# A nanobody against an aspartyl protease family protein

The target is an aspartyl protease family protein from Bacillaceae.

Target sequence: MKNLIEEDGVLLTEMAMTNAGNELNLQRVLVNTGVKNTVISSDAALKLGLITDEVDTDNKEVEFIKIGNITIHDFEVGIFSIDELQGYDGILGIDFLKKVGAVINLGSLTLYKANVK

Starting nanobody, numbered sequentially along the chain: QVQLQESGGGLVQAGGSLRLSCAASGTDSSNDINGWYRQAPGKEREFVATILFFGLTNYADSVKGRFTISRDNAKNTVYLQMNSLKPEDTAVYYCAVIDLNGYVRRYWGQGTQVTVSS

Predicted complex (target, then binder):
């Protein structure tokens, strides 16, 4: 279970990522069910070894992602500059949320994987 | 195919105002990130402004307080209102769409010239 932060009418989460022996905890990831594809900042992608320079705009596969009790391996993300992402470290889209069976509880401001089936 | 067409550029005196428009076709960009960039002669293209869905905006420090990005979702059009223009604002201005909902990439317009005379 992960506590969400509400800021200026949007929901934010932390997101821990591991790739190529690098670990990074993204602090301000926008949670948005109206966006299909998950993306992260080019700064985060550089630190994770997903890209070697900021001109590489191909989608990249991240080895491991963790948000509270939610985990996923080998997940594809898009990469854009921090300025383009409004200073957010990323946007968590429906592709991630649906694949992991995420629950967003707006009453408690929590994000977690449901214990179903 | 996504196509972006800028308009509203031209010649203006320092201290003046212009409003740029960017009409998008081939996509509904209302759930994407929309932006403006500029490139002066001999310089690299630089970020000017972005607008996220829900109307959240970000600006380069050099234009904060003078420029305003906005979006008309019904017209699939993004605007850049440029006030208090300075000679250093002279550049070709490009709009961009960062498509988060289809093929995850940037699309660019062809650019519009803005010239600010002293």
């Amino acid at each position: 279970m992960k506590n969400l932060i509400e800021e200026d009418g949007v929901l934010l989460t932390e997101m821990a990522m591991t790739n190529a022996g690098n670990e990074l905890n993204l602090q301000r990831v926008l949670v948005n069910t109206g966006v299909k594809n998950t993306v992260i900042s080019s700064d985060a992608a550089l630190k994770l070894g997903l890209i070697t320079d900021e001109v590489d705009t191909d989608n990249k596969e991240v080895e491991f992602i963790k948000i509270g009790n939610i985990t996923i391996h080998d997940f594809e993300v898009g990469i854009f500059s921090i300025d383009e992402l409004q200073g957010y470290d990323g946007i968590l889209g429906i592709d991630f949320l649906k694949k992991v069976g995420a629950v967003i509880n707006l009453g408690s401001l929590t994000l977690y994987k449901a214990n179903v089936k | 195919q996504v196509q972006l067409q800028e308009s509203g550029g031209g010649l203006v005196q320092a201290g003046g105002s212009l409003r740029l428009s960017c009409a998008a076709s081939g996509t509904d960009s209302s759930n994407d990130i929309n932006g403006w960039y500029r490139q002066a002669p001999g310089k690299e293209r630089e970020f000017v402004a972005t607008i996220l869905f829900f109307g959240l905006t970000n600006y380069a420090d050099s234009v904060k307080g003078r420029f305003t990005i906005s979006r008309d979702n019904a017209k699939n059009t993004v605007y850049l209102q440029m006030n208090s223009l300075k000679p250093e604002d002279t550049a070709v201005y490009y709009c961009a769409v960062i498509d988060l909902n289809g093929y995850v990439r940037r699309y660019w317009g062809q650019g519009t010239q803005v010239t600010v005379s002293s």

All structures and binding outcomes here are computed, and none is measured.

## CDR2 and the tip of CDR3

The first candidate combines L52M, N101Q and G102D, and the predicted effect on binding is favorable. M52 keeps the contact with target Q86 and reaches target Y88, which binder L56 gives up. Q101 retains a hydrogen bond to the backbone of target K36 and adds bonds to target G34 and N37, while D102 loses glycine's backbone bond to N37. The longer reach at 52 and 101 may help, though no replacement is isolated. This becomes the working design.

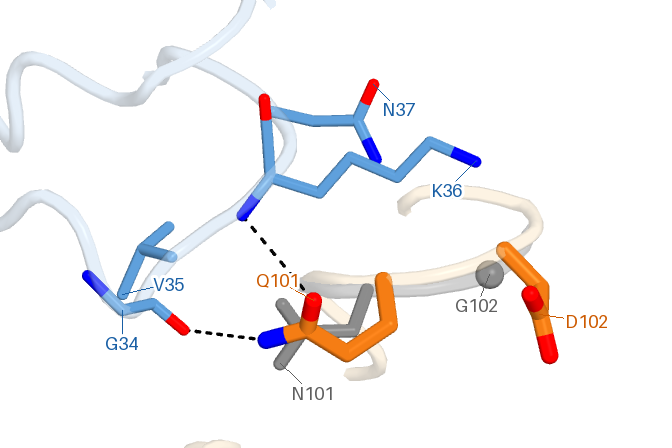
N101Q and G102D beside target G34 to N37, with old side chains in gray, new ones in orange and target residues in blue. Dashes in these pictures mark polar contacts in a single prediction; the text follows the consensus of the predictions, so the two can differ.

Under I33V, V104I and R106I, predicted affinity moves sharply downward. The binder cannot be placed reliably, so its new contacts are unknown. In the working design, which stays, V104 and R106 both rest against target F80, and R106 forms a salt bridge with target E84. Isoleucine cannot supply that charge, a plausible part of the loss.

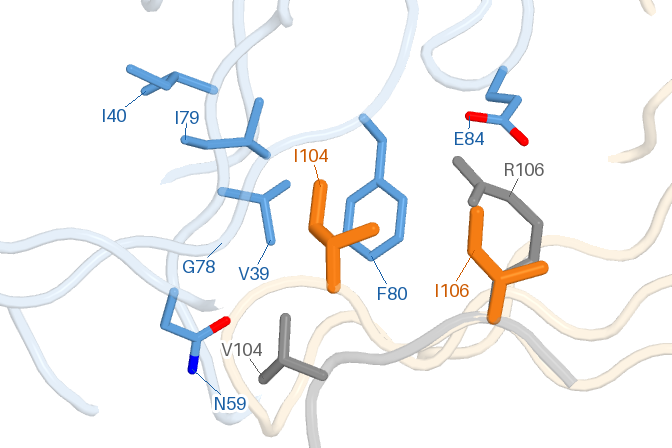
V104I and R106I laid onto the working design's pose, near target G78, F80 and E84.

F54L with Q101S renders the binder less potent in the prediction, and neither is kept. L54 only grazes target V10, where phenylalanine made fuller contact. S101 loses the hydrogen bonds to target G34, K36 and N37, suggesting that serine is too short to hold this loop as glutamine does.

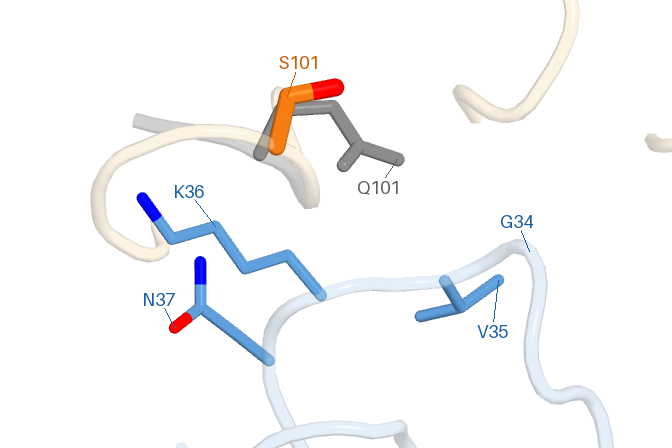
Q101S beside target G34, V35, K36 and N37.

For F53S, I98T and D102S, the computed call is strongly unfavorable, and the working design stands. No dependable complex emerges. Before the change, F53 sits among target L30, N32, V35 and I91, and I98 lies against target F80 and E84. Small polar side chains would probably cover these largely hydrophobic surfaces poorly.

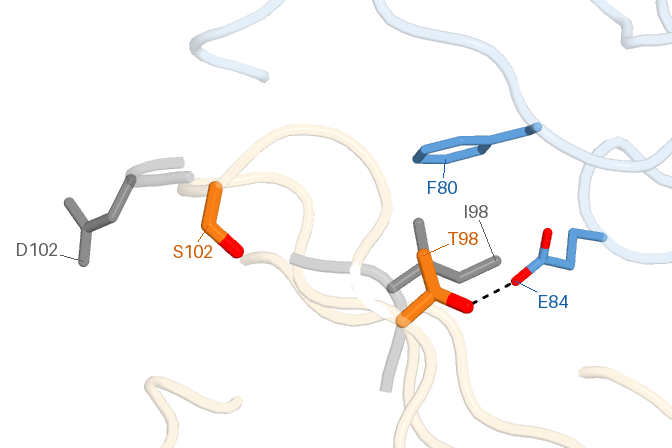
I98T and D102S, with target F80 and E84.

## Around target F80 and E84

Under N31L and I98L, modelled affinity moves upward, and both replacements join the working design. Each keeps its predecessor's partners: L31 brushes target G34 and V35, and L98 meets target F80 and E84. Nearby, binder L100 gains target F80 and binder V104 gains target V39, although F53 loses target N32 and Q101 loses its bond to target K36. CDR3 may be settling more snugly, but the credit cannot be divided.

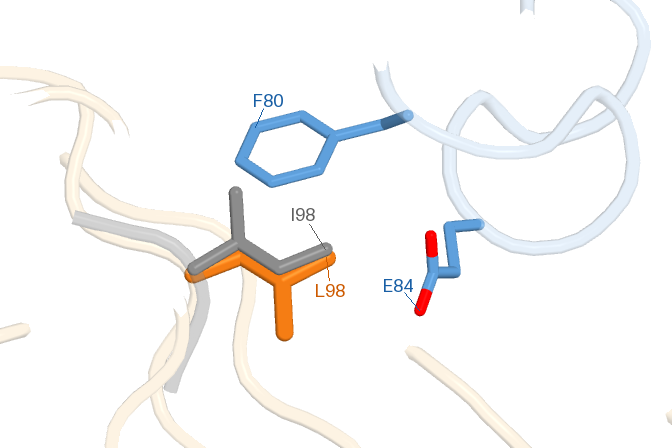
I98L against target F80 and E84.

Together, F53M, L98R and R106S are predicted to make the binder far less potent, and they are dropped. R98 takes over the salt bridge to target E84 and bonds to the backbone of target I79, but S106 no longer holds the target. M53 keeps only target V35, losing L30 and I91. Relocating the positive charge apparently does not make up for the lost packing.

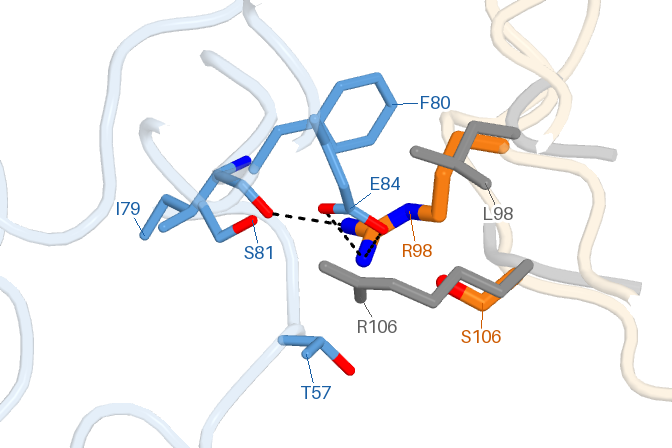
L98R and R106S near target I79, F80 and E84.

## The CDR2 loop

The predicted verdict on F54K with L56K is strongly unfavorable, so the working design is unchanged. K54 trades contact with target V10 for a hydrogen bond to the backbone of target G9, and K56 adds contact with target Q86 and Y88. Meanwhile, binder F53 loses target L30, and binder T57 loses its backbone bond to target Q86. Two lysines may be poorly suited to the rim of a hydrophobic patch, despite their new contacts.

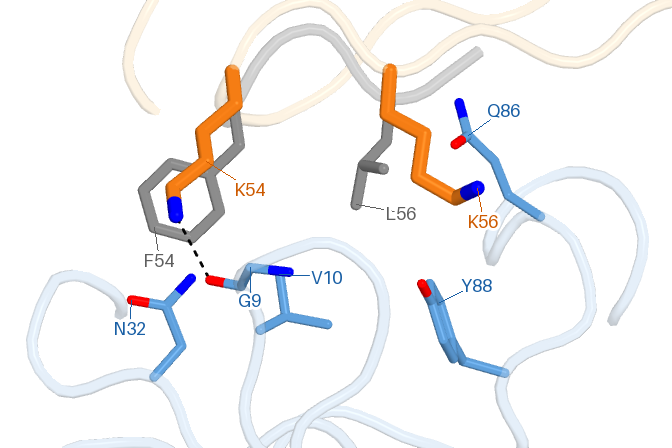
F54K and L56K with target G9, V10, Q86 and Y88.

With F53Q, F54R and L100H, expected affinity falls steeply, and the candidate is set aside. Its position on the target is too uncertain to read. In the working design, F53 and L100 converge on target V35, and F54 covers target V10. Making all three polar or charged probably strips away much of the hydrophobic interface.

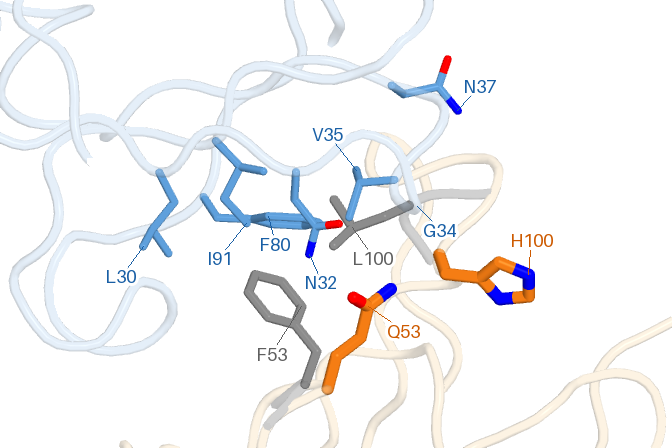
L100H and F53Q superimposed on the working design's pose, near target L30, V35, F80 and I91.

D32N, M52I and Q101N leave the modelled binder much less potent and are not retained. Position 32 has no lasting target contact either way. I52 meets target L85 in place of L30, Q86 and Y88, and N101 loses the bonds to target G34 and N37. Binder Y37 and T50 also lose their hydrogen bonds to target E84 and Q86, respectively. As in the first candidate, reach at 52 and 101 seems to matter.

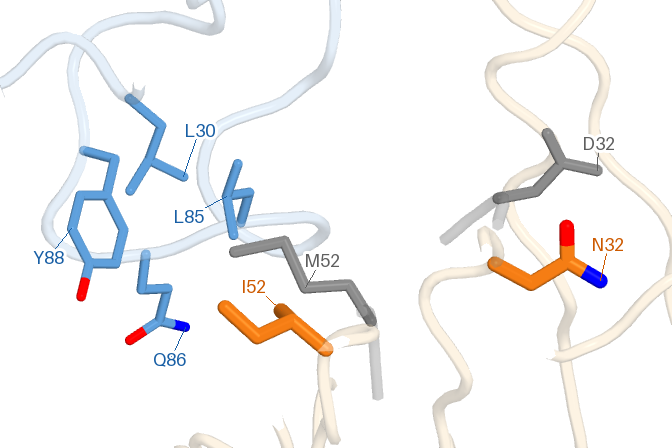
M52I and D32N, with target L30, L85, Q86 and Y88.

## CDR3 along target G34 to N37

L100Y with Q101S receives a strongly unfavorable prediction and is not carried forward. Y100 preserves the backbone bonds to target N37 but exchanges target V39 for I91, which binder F53 now loses. Tyrosine may therefore be crowding its neighbor. S101 gains a backbone bond with target K36 while giving up glutamine's bonds to target G34 and N37.

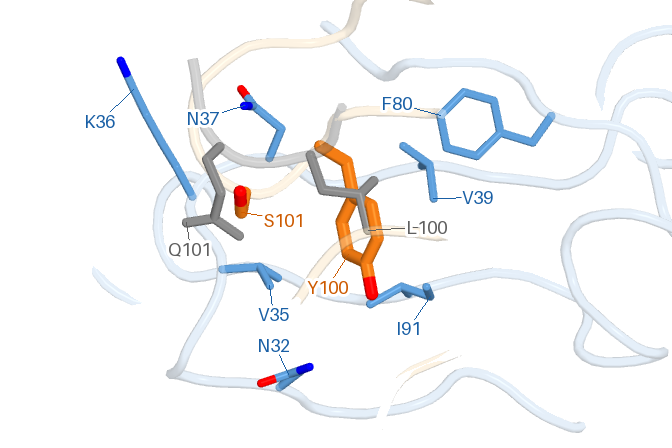
L100Y and Q101S among target V35, K36, N37, F80 and I91.

Under L100T and Q101V, computed affinity drops a long way, and the working design remains. T100 adds a backbone bond with target K36 but falls short of target V39, and V101 makes none of glutamine's hydrogen bonds. Binder F53 also parts from target L30 and I91. The extra backbone bond seems a poor trade for side chains that fit.

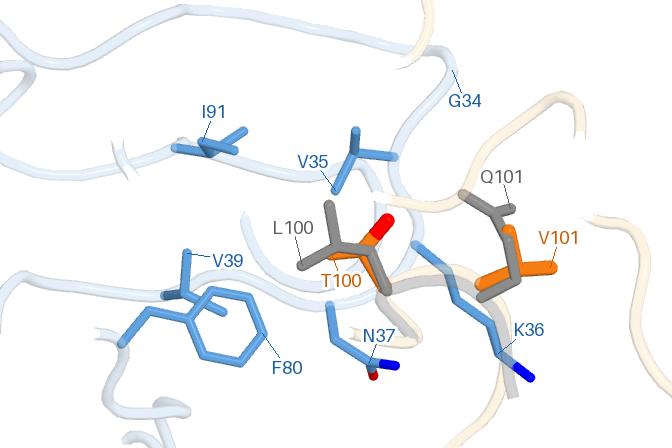
L100T and Q101V beside target G34 to N37, V39 and F80.

## CDR1 and the flank of CDR2

I33N with L56G renders the binder far less potent in the model, and both are discarded. The prediction settles on no trustworthy arrangement. In the working design, I33 lies loosely beside target F80, E84, L85 and I91, a mostly nonpolar setting that may disfavor asparagine. L56 bonds to target Q86 through its backbone, which glycine could make too flexible.

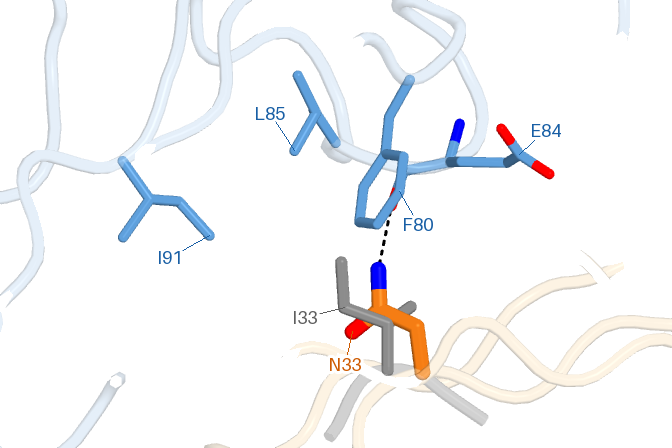
I33N near target F80, E84, L85 and I91.

For L31R, N34T and F54L, the predicted effect is about neutral, and the working design is kept. Neither R31 nor T34 engages the target consistently, and their predecessors contributed little or no contact. L54 loosens the hold on target V10, while binder F53 regains target N32. These positions look tolerant, which suggests that Q101S was the costlier partner when paired with F54L earlier.

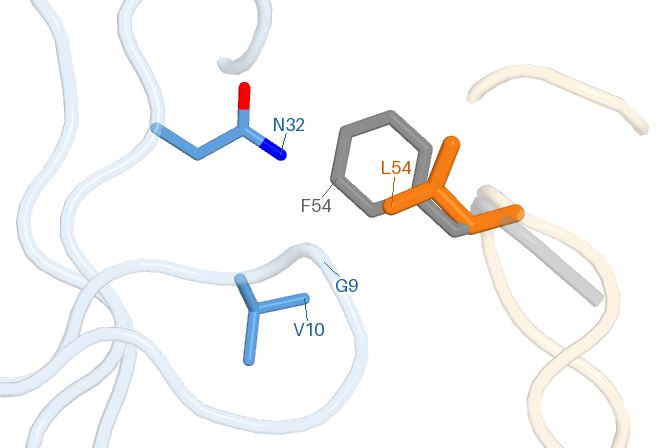
F54L beside target G9, V10 and N32.

## Target D83 to Q86 and the neighboring strands

Under N58R and L98M, predicted affinity moves downward, so neither is adopted. R58 replaces asparagine's hydrogen bond to the backbone of target D83 with a salt bridge to that residue, and M98 keeps target F80 and E84. The contacts do not explain the decline.

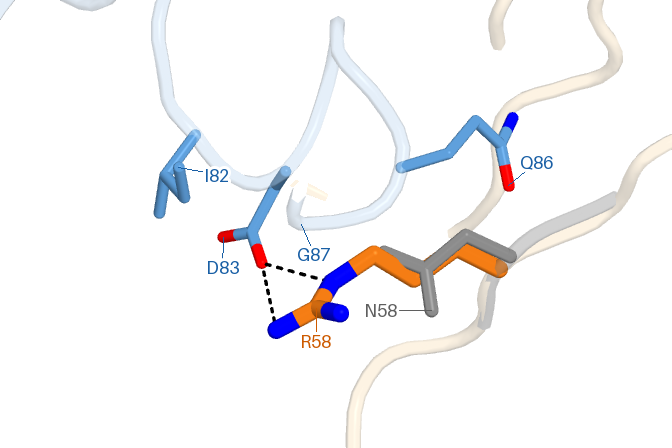
N58R beside target D83 and Q86.

N58L with D102T is expected to make the binder much less potent, and the pair is rejected. T102, like aspartate, only skims the target. L58 loses the bond to target D83 and leans on target L85 and Q86, while binder Y37 and T50 lose their hydrogen bonds to target E84 and Q86. A hydrophobic side chain here may disturb that polar network.

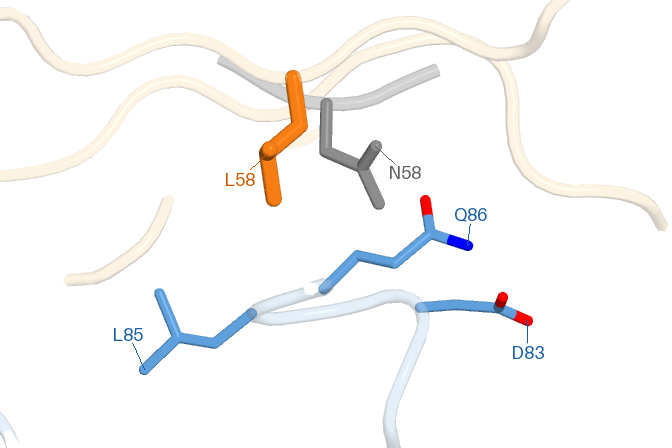
N58L with target D83, L85 and Q86.

The computed call on I33Y with L98F is strongly unfavorable, leaving the working design in place. No credible binding geometry is found. I33 and L98 both face target F80 and E84, so two aromatic rings may overfill the space they share.

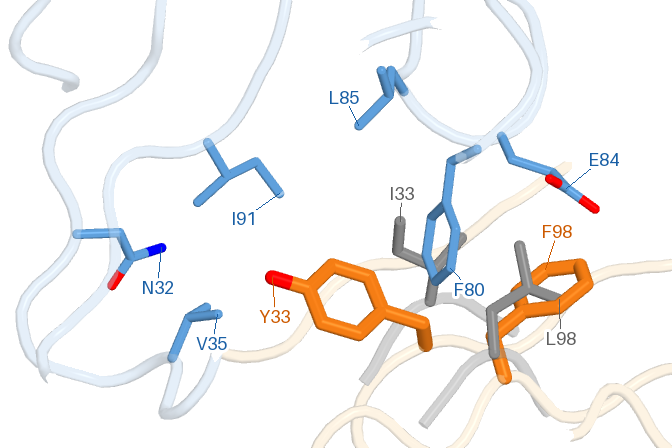
I33Y and L98F near target F80, E84, L85 and I91.

Under F54L, N58S and Y103R, predicted affinity rises, and all three enter the working design. S58 stays against target Q86 without the bond to target D83. L54 touches target V10 only lightly, and R103, like tyrosine, just brushes target N37. Binder T50 gains a backbone bond to target Q86 as binder T57 loses one, and F53 regains target N32. Since F54L brought no evident gain in earlier candidates, N58S or Y103R is the likelier contributor, perhaps with serine giving CDR2 room to settle.

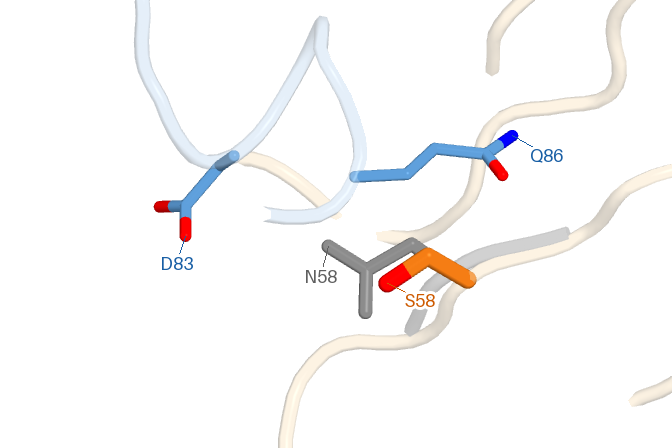
N58S beside target D83 and Q86.

I51K, S58I and V104I render the binder far less potent by prediction and are not kept. The complex cannot be modelled with confidence. I51 has only marginal contact with target Q86, so lysine may instead disturb the nanobody's own packing. I58 again puts a hydrophobic group in a polar setting, and I104 may crowd the space valine fills among target N37, V39, G78 and F80.

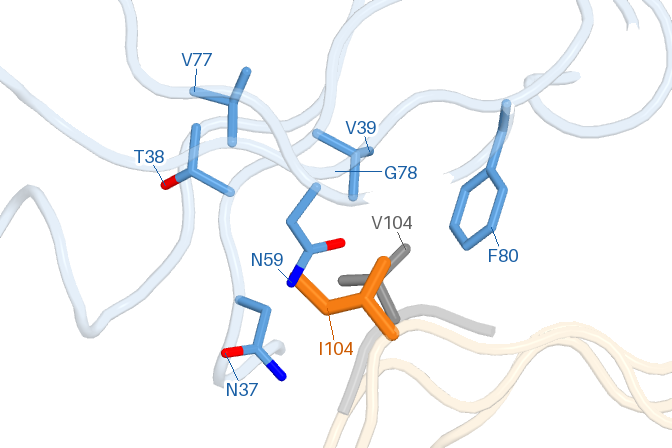
V104I among target N37, V39, G78 and F80.

## The whole interface

The best design carries N31L, L52M, F54L, N58S, I98L, N101Q, G102D and Y103R. It is predicted to bind far better than the starting nanobody, and its interface is modelled with confidence.

Final sequence: QVQLQESGGGLVQAGGSLRLSCAASGTDSSLDINGWYRQAPGKEREFVATIMFLGLTSYADSVKGRFTISRDNAKNTVYLQMNSLKPEDTAVYYCAVLDLQDRVRRYWGQGTQVTVSS

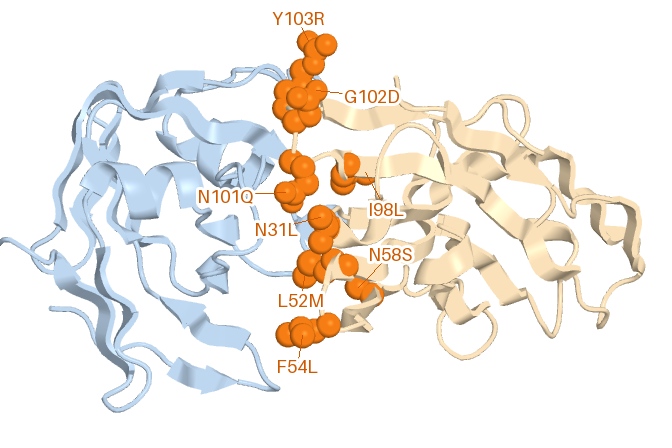
The final complex, with the target in pale blue, the binder in pale orange and side chains that differ from the start as orange spheres.

The predictions favor a closely fitted hydrophobic center, although every candidate changes several residues, so preferences at single positions are inferred. An aromatic F53 covers target L30, V35 and I91, and a flexible M52 reaches target L30, Q86 and Y88. Aliphatic L98, L100 and V104 surround target F80, with the latter two also meeting target V39.

Around that center, they favor well-placed polar groups. Target E84 takes a salt bridge from binder R106 and a hydrogen bond from binder Y37. Target Q86 bonds to binder T50 and the backbone of L56, with a small polar residue at binder position 58 alongside. Binder Q101 reaches the backbone of target G34, while the backbones of L100 and Q101 hold target N37.

The predictions disfavor polar replacements at binder positions 33, 53, 98 and 100, aromatic bulk at 33, 98 and 100, shorter side chains at 101, large or hydrophobic ones at 58, paired lysines at 54 and 56, and the loss of R106. An added hydrogen bond or salt bridge does not by itself improve predicted binding, especially when the hydrophobic fit suffers.